# Fitting an antibody to the strands and loops of FabZ

An aspartate sits on a short loop of clostridial FabZ, a 3-hydroxyacyl-ACP dehydratase, beside strands that mix charged and greasy side chains. Our binder, an antibody Fv, faces this surface.

The target: MLYDREAIKQVLPHREPFLLIDTIEAIQDKTIIGTKQVTGDEFWVPGHFPQEPVMPGVLICETIAQIGAFYVLSRPEYKGKIAYFGRMDKVRFKNKVVPGDLLRLEVTIGKMRGPVGFGEGKAYVGDKLCCSLEMTFAIGDADAGAKE

The starting design: VH: EVQLQQSGPELVQPGASVKISCKTSGYSFYIFNMHWVKQSHGKSLEWIGGIDLARDKISYKQSFKDKATLTVDKSSSTAYMELNSLTSEDSAVYYCATGVLRYWGQGTLVTVSA VL: DILLTQSPAILSVSPGERVSFSCRASQSVGENLHWFQQRINGSPRLLIEYADILQSGIPSRFSGSGSGTDFTLTINSVESEDIADYYCQQSDSDSITFGSGTKLEIK

The predicted pose of the binder on its target:
């Protein structure tokens, strides 16, 4: 483990209940790997779905994105910035994610063109691919007309 | 970099046991499942079993349940496979693999002398 | 166990040709079918996971398709470095199985 949640908060602006990632486990070249322990106490569990808790696909995508954001925002030129989705492409959901699962996120950050970048992401539980996607993102200031 | 380093070749007598090691580095040991695969000379790959390290769950292919024993030492990030009651049919290269079978060890040749 | 049958056992082609490898499962595996390359004296190398997802670092000349019981690995334009054995592998059941393999030869 390279970084825990407290260390992640020093890089990411996300806070509870929307800081979804728990650890950063490896960073090499342009690839970053992190984890999320999915629990029975996640905010979505009561409602998605009451008879069968399953992690919403859009939250799996967000979790992948937070891993990618950590990689990018840990760079000195982007410290204190926010990463926004530009678009997501080729999103596939292969296997469901449920409470008790250890979700592993693997993100490769590709080309950066100024504040705009590209990434590929995958989420796994053990050997099962749960989600794969491509994304574009933009780096910007948090305070453009907003409070705090 | 993710690396799996296996123990060296083994030459053993029929009826003996052998224990093969697979030492990992470049990642946290628990985040990937560990698998073991047999490849007899000139033949295809045969899955032996695997360990879900996050859940401490071990699974075996039915034909290997009485042949192989999979263990781990989390403190040294090392997986082990013990093969018992060796016969000439157990002569093969044995691989460890992890990361959705993306990362493979170099293989360990086991030769059971006739 | 789910039986994976690969055909043909040997493919012999010229450089630059398009080649396709076939894998048939004894029962539906959905999209839980993966492709590996193994060069002589090498360890297996993952090429494609979940039928059609190309792995990072694998040349774009490789592609995969199929679902259910019939799967295809394709090399658009074969290069000399592609000389290897190719295996399919299923992960639909708790008991992983590999196909019998197809050997690719050049010329």
């Amino acid at each position: 483990m390279l970084y825990d949640r407290e260390a992640i908060k020093q890089v990411l602006p996300h806070r509870e209940p929307f800081l979804l990632i728990d650890t950063i486990e490896a960073i090499q070249d342009k690839t970053i790997i992190g984890t999320k322990q999915v629990t029975g106490d996640e905010f979505w569990v009561p409602g998605h779905f009451p008879q069968e808790p399953v992690m919403p696909g859009v939250l799996i995508c967000e979790t992948i994105a937070q891993i990618g954001a950590f990689y990018v925002l840990s760079r000195p030129e982007y410290k204190g910035k926010i990463a926004y989705f530009g678009r997501m492409d080729k999103v596939r959901f292969k296997n469901k994610v449920v409470p008790g699962d250890l979700l592993r996120l693997e993100v490769t950050i590709g080309k950066m063109r100024g504040p705009v970048g590209f990434g590929e992401g995958k989420a796994y539980v053990g050997d099962k691919l749960c989600c794969s996607l491509e994304m574009t993102f933009a780096i910007g200031d948090a305070d453009a007309g907003a409070k705090e | 970099e993710v690396q799996l380093q296996q123990s060296g070749p083994e030459l053993v007598q029929p009826g003996a046991s052998v224990k093969i090691s697979c030492k990992t580095s470049g990642y946290s040991f628990y985040i990937f499942n560990m698998h073991w695969v047999k490849q007899s000379h000139g033949k295809s790959l045969e899955w032996i079993g695997g360990i879900d390290l996050a859940r401490d769950k071990i699974s075996y292919k039915q034909s290997f349940k009485d042949k192989a024993t999979l263990t781990v030492d989390k403190s040294s990030s090392t997986a082990y496979m013990e093969l018992n009651s060796l016969t000439s049919e157990d002569s093969a290269v044995y691989y460890c693999a992890t990361g959705v079978l993306r990362y493979w060890g170099q293989g360990t040749l086991v030769t059971v002398s006739a | 166990d789910i039986l994976l049958t690969q055909s043909p056992a040997i493919l012999s082609v010229s450089p630059g040709e398009r080649v396709s490898f076939s894998c048939r499962a004894s029962q539906s595996v959905g999209e839980n079918l993966h492709w590996f390359q193994q060069r002589i004296n090498g360890s297996p190398r993952l090429l494609i996971e979940y039928a059609d997802i190309l792995q990072s670092g694998i040349p774009s000349r490789f592609s995969g398709s199929g679902s259910g019981t019939d799967f295809t690995l394709t090399i658009n334009s074969v290069e000399s470095e592609d000389i290897a054995d190719y295996y399919c592998q299923q992960s639909d059941s708790d008991s992983i199985t590999f196909g019998s393999g197809t050997k690719l030869e050049i010329k």

That aspartate is Asp127. Binder residues carry HC or LC for the heavy or light chain, numbered sequentially along each; unprefixed residues belong to FabZ. Each step edits the parent sequence, the best design so far. All structures and outcomes here are computed, and none comes from an assay.

## Around Arg104, Tyr124 and Asp127

What is the verdict on HC glycine 26 to isoleucine, HC phenylalanine 32 to asparagine and HC arginine 55 to histidine? Far looser predicted binding. In the parent sequence, HC Phe32 rests against Arg104 and HC Arg55 pairs with Asp101. Losing either could matter, but the variant cannot be placed reliably.

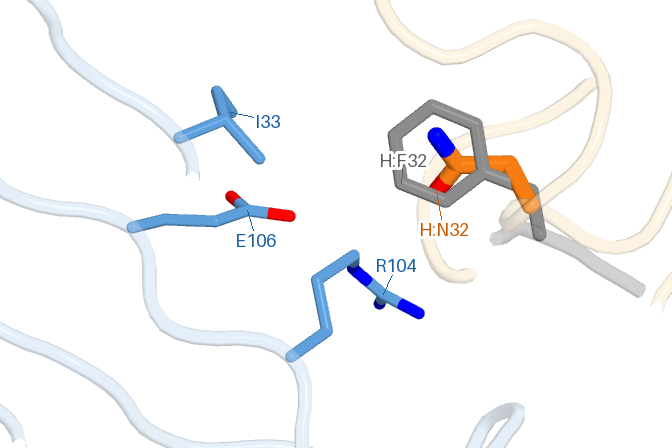
HC phenylalanine 32 (gray) to asparagine (orange), with the target's Ile33, Arg104 and Glu106 in blue. Here and below, any dashes link polar atoms that lie close in one sampled model; the text goes by what most predictions agree on, which may be fewer bonds.

If we swap in HC valine 100 to alanine and LC isoleucine 53 to threonine, does the binder hold on differently? Not really, by prediction. The alanine gives up packing against Tyr124 but gains a backbone hydrogen bond to Asp127, perhaps an even trade. LC position 53 only grazes FabZ either way.

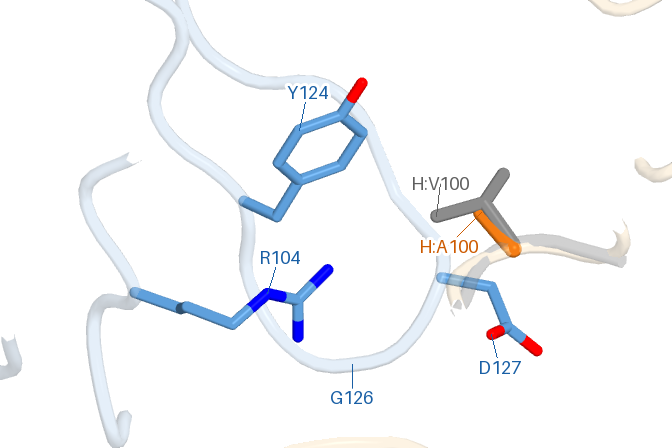
HC valine 100 to alanine, near Tyr124 and Asp127.

Would HC phenylalanine 32 to aspartate with LC glutamate 49 to tryptophan bind less well? Yes, far less well in the model, with no dependable structure. The edits remove the ring against Arg104 and an acid that bonds to Lys122 and Tyr124; either loss could be responsible.

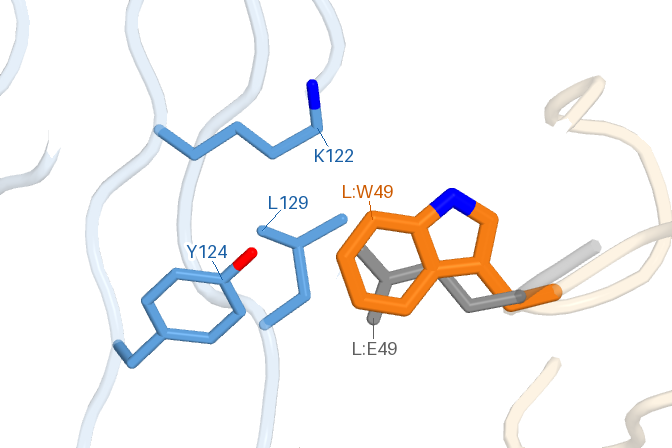
LC glutamate 49 to tryptophan, near Lys122, Tyr124 and Leu129.

Would ordering HC tyrosine 30 to phenylalanine, HC valine 100 to arginine and LC glutamine 55 to glutamate give us a better binder? No, a much worse one is predicted. Without its hydroxyl, HC position 30 loses its hydrogen bond to Glu25. The arginine lies against Tyr124 and Asp127 as valine did, but forms no salt bridge.

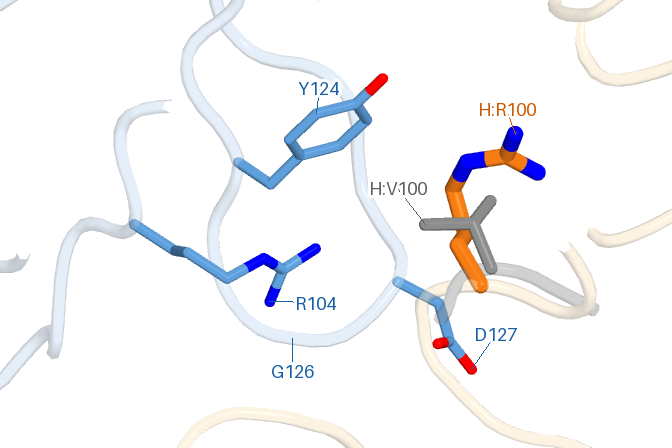
HC valine 100 to arginine, near Arg104, Tyr124 and Asp127.

What does HC valine 100 to leucine alone do to affinity? Computed affinity decreases. Leucine touches Tyr124 and Asp127 just as valine does, so the contacts don't explain the drop.

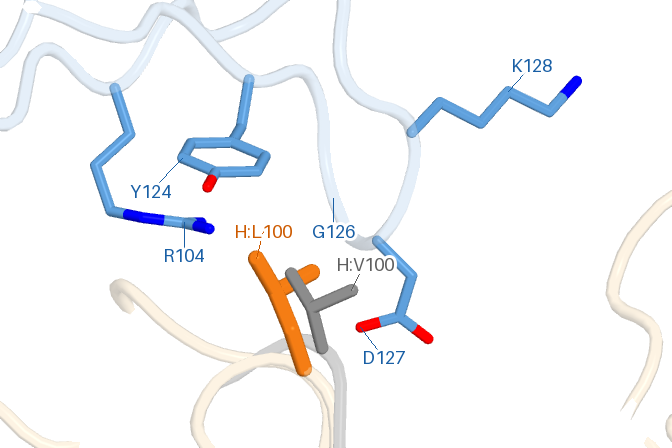
HC valine 100 to leucine, near Tyr124, Asp127 and Lys128.

Will HC valine 100 to phenylalanine and LC glutamate 31 to histidine let the binder engage more strongly? No, far less strongly, the prediction says, and no trustworthy structure emerges. The ring may fit poorly beside Tyr124, while mostly neutral histidine cannot replace glutamate's salt bridge to Lys94.

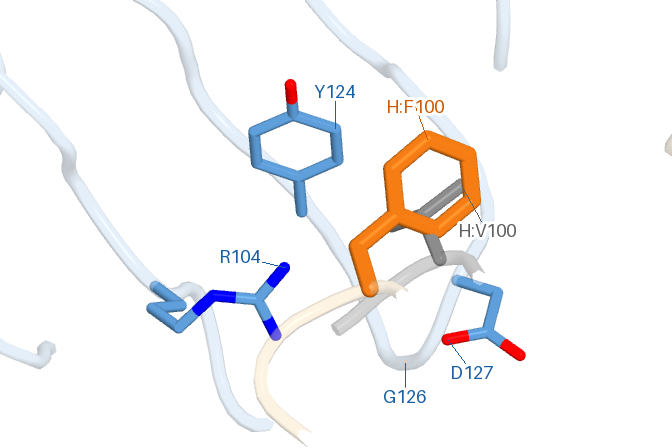
HC valine 100 to phenylalanine, near Tyr124 and Asp127.

Is binding tighter, looser or the same with HC asparagine 33 to aspartate and LC glutamate 31 to methionine? Much looser, as modelled, with the binder's placement uncertain. HC Asn33 hydrogen-bonds to Asp127, which another aspartate would probably repel. Methionine also has no charge to offer Lys94.

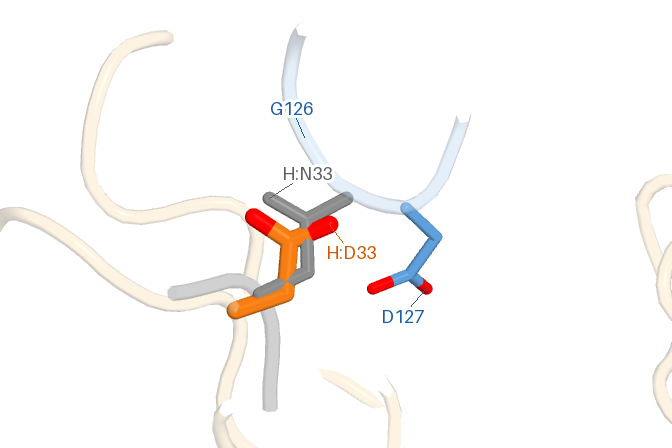
HC asparagine 33 to aspartate, near Gly126 and Asp127.

## The Glu25 and Leu102 side

Does swapping HC serine 28 to arginine change the binder's hold? Not really; the prediction is about the same. Arginine forms a salt bridge with Glu25, but serine's hydrogen bond to the Met1 backbone disappears, as does the one from HC Tyr30 to Glu25. These may cancel, and serine stays.

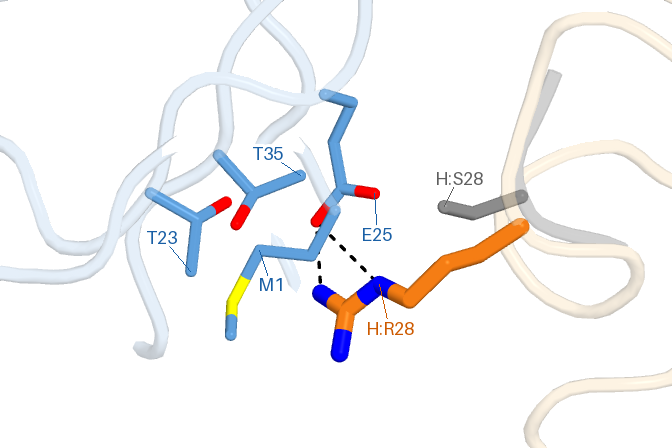
HC serine 28 to arginine, near Met1 and Glu25.

Would HC alanine 54 to phenylalanine bind less well than the parent sequence? No, it is predicted to bind better, and the edit is kept. Both side chains meet Leu102, but a ring plausibly buries more of that greasy surface than a methyl group can. Nearby, Glu25 trades its hydrogen bond with HC Tyr30 for one with the HC Ser28 backbone.

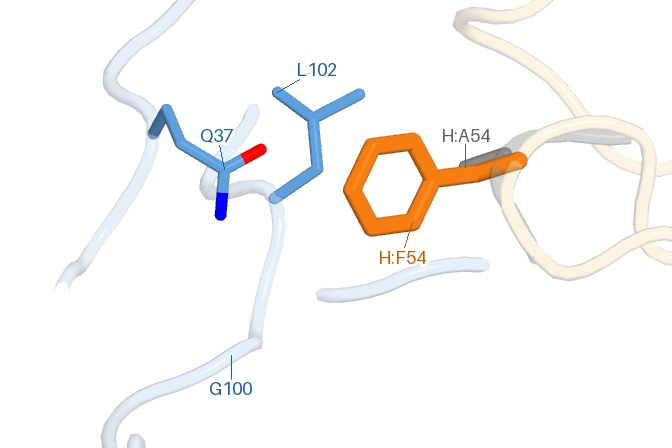
HC alanine 54 to phenylalanine, near Gln37, Gly100 and Leu102.

Would ordering HC tyrosine 30 to serine with HC arginine 55 to proline get us a better binder? No, a far worse one is expected. The complex cannot be modelled with confidence, but serine likely covers Leu102 poorly, and proline forfeits the salt bridge to Asp101 while constraining the loop.

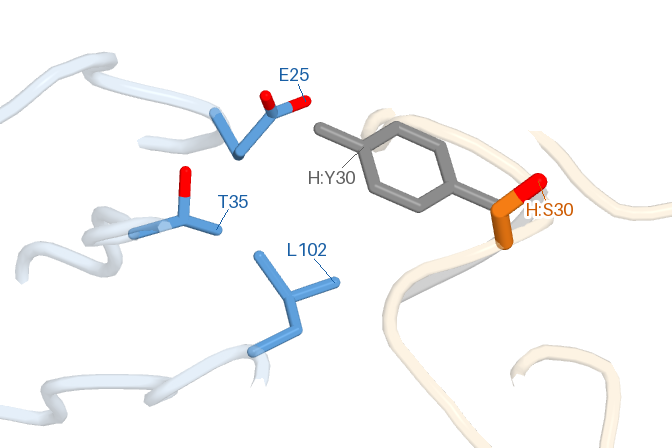
HC tyrosine 30 to serine, near Glu25, Thr35 and Leu102.

## The Asp127 loop and the basic patch at Lys94

How do HC glycine 99 to serine and LC glutamate 31 to aspartate affect affinity? Predicted affinity increases, and both join the parent sequence. Where glycine made no lasting contact, serine touches and hydrogen-bonds to Asp127, and the HC Val100 backbone now bonds there too. The shorter LC acid keeps its bridge to Lys94. Neither edit is tested alone, so the credit can't be divided.

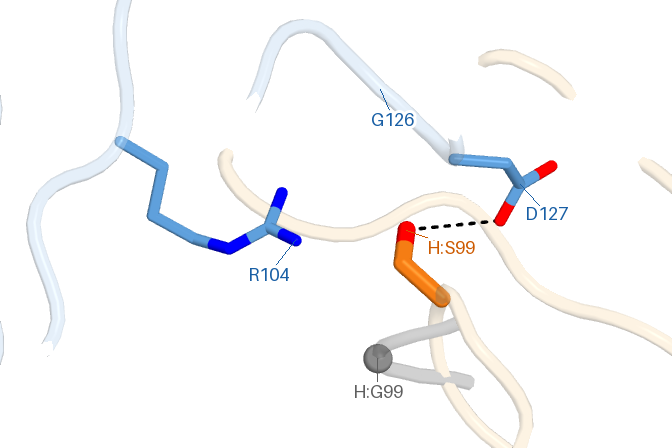
HC glycine 99 to serine, near Arg104, Gly126 and Asp127.

Will LC aspartate 31 to valine make the binder engage more strongly? No, less strongly in the model. Valine merely brushes Lys94, where aspartate made a salt bridge. As the only edit in this step, it suggests that the charge pair matters.

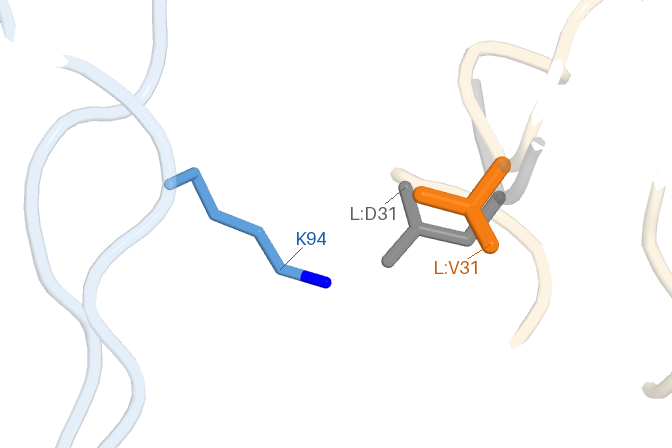
LC aspartate 31 to valine, near Lys94.

What is the verdict on HC arginine 55 to leucine, HC serine 99 to asparagine and LC aspartate 52 to asparagine? Far looser computed binding. Leucine abandons Asp101, HC Asn99 bonds to Arg104 and Glu106 instead of Asp127, and the LC salt bridge to Arg92 becomes an ordinary hydrogen bond. Lost charge pairing probably contributes.

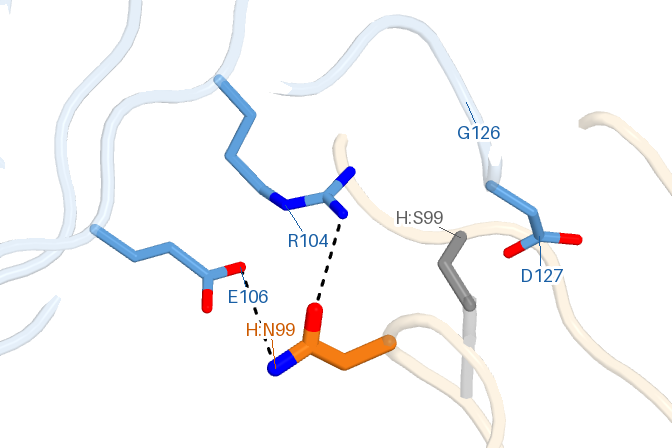
HC serine 99 to asparagine, near Arg104, Glu106 and Asp127.

If we swap in HC serine 28 to phenylalanine, HC tyrosine 30 to valine and HC asparagine 33 to histidine, does the hold change? Yes, the predicted hold weakens sharply, leaving no reliable structure. The original residues bond to Met1, Glu25 and Asp127 and cover Leu102, and the new shapes may disrupt any of that.

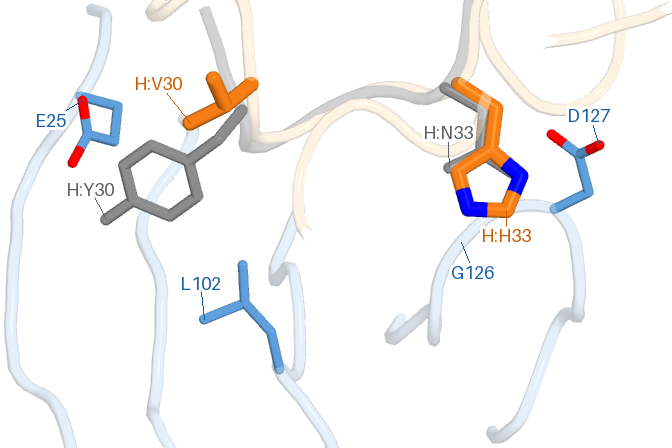
HC asparagine 33 to histidine and HC tyrosine 30 to valine, with Glu25, Leu102 and Asp127.

Would HC tyrosine 103 to glutamine with LC tyrosine 50 to glutamate bind less well? Yes, less well by prediction. The glutamate preserves contact with Lys94 and Leu129, so the cause isn't obvious there. HC position 103 loses its faint touch on Ile33, and the start of the HC lets go of Gln28, possibly reflecting a small shift in seating.

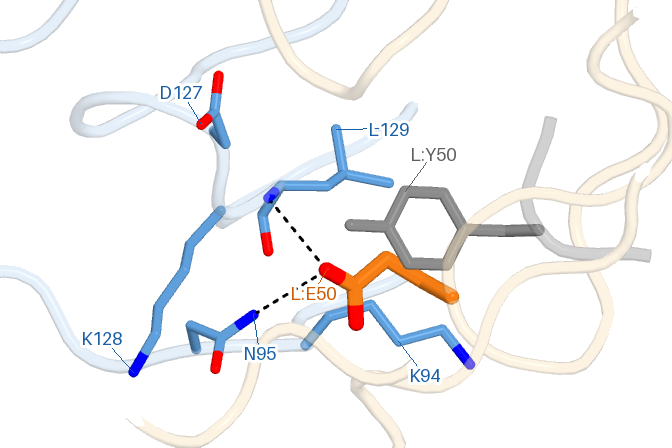
LC tyrosine 50 to glutamate, near Lys94 and Leu129.

## Across the strands, from Lys122 to Gln37

Would ordering HC lysine 57 to arginine, HC valine 100 to arginine and LC isoleucine 53 to leucine give us a better binder? Yes, a better one is predicted, and all three carry forward. HC Arg100 keeps valine's contacts and adds a salt bridge to Glu106 and a hydrogen bond to Tyr124, despite the like charge of nearby Arg104. LC position 53 moves from Arg92 to Lys122, while HC Arg57 makes no lasting contact. Arginine at HC position 100 lacked that bridge in its earlier, unfavorable combination, so its value may depend on its surroundings.

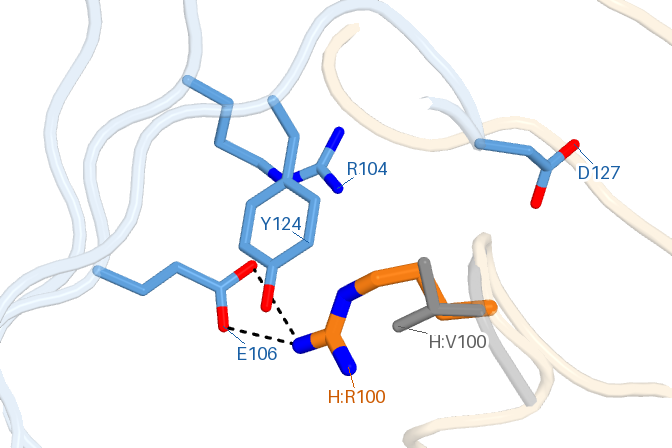
HC valine 100 to arginine, near Arg104, Glu106, Tyr124 and Asp127.

What happens to affinity with HC phenylalanine 54 to asparagine, LC aspartate 31 to valine and LC aspartate 52 to lysine? Modelled affinity falls steeply. Asparagine still meets Leu102 but loses the ring's contact with Gln37. The LC salt bridges to Arg92 and Lys94 vanish, and that patch probably repels the new lysine.

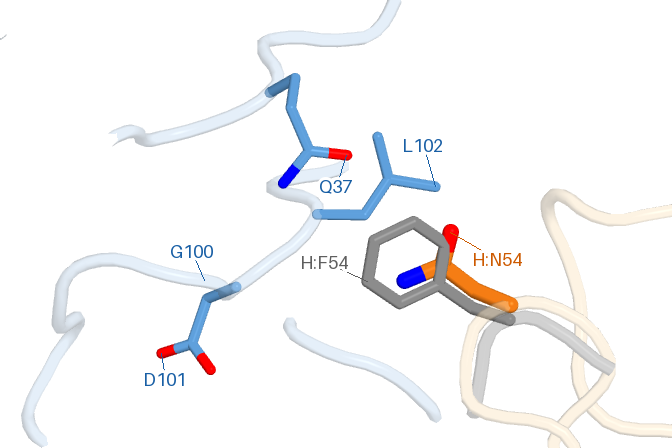
HC phenylalanine 54 to asparagine, near Gln37 and Leu102.

## The whole interface

The best design is predicted to bind far better than the start, with a confidently modelled interface. It carries HC Phe54, HC Arg57, HC Ser99, HC Arg100, LC Asp31 and LC Leu53.

Its sequence: VH: EVQLQQSGPELVQPGASVKISCKTSGYSFYIFNMHWVKQSHGKSLEWIGGIDLFRDRISYKQSFKDKATLTVDKSSSTAYMELNSLTSEDSAVYYCATSRLRYWGQGTLVTVSA VL: DILLTQSPAILSVSPGERVSFSCRASQSVGDNLHWFQQRINGSPRLLIEYADLLQSGIPSRFSGSGSGTDFTLTINSVESEDIADYYCQQSDSDSITFGSGTKLEIK

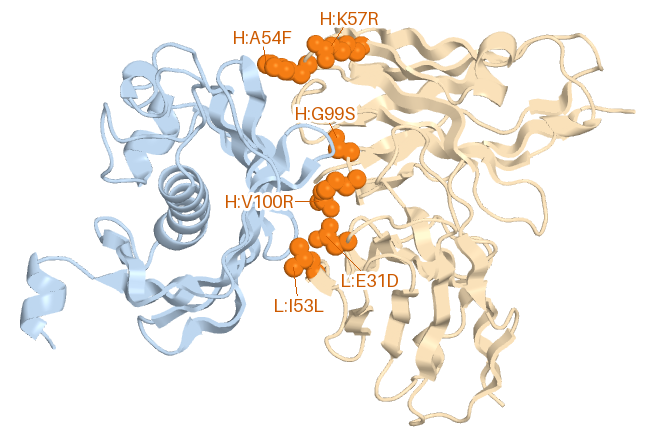
The final complex, with FabZ pale blue, the binder pale orange and side chains that differ from the start as orange spheres.

Around Asp127, the predictions favor polar partners: hydrogen bonds from HC Asn33, HC His35 and the backbone of HC position 100, with a small serine alongside at HC position 99. Arginine appears to suit HC position 100 when it can reach Glu106, whereas leucine there does worse than valine.

On one flank, they favor rings against Leu102, most clearly HC Phe54, with HC Tyr30 beside it, HC Phe32 against Arg104 and HC Arg55 paired with Asp101. On the other, they favor acids at LC positions 31 and 52 facing Lys94 and Arg92, with LC Glu49 bonding to Tyr124 and LC Tyr50 covering Leu129.

The clearest thing to avoid is removing the acid at LC position 31. Stripping the interface rings, replacing HC Arg55 or setting an acid against Asp127 also accompanies weaker predicted binding, though only ever alongside other edits.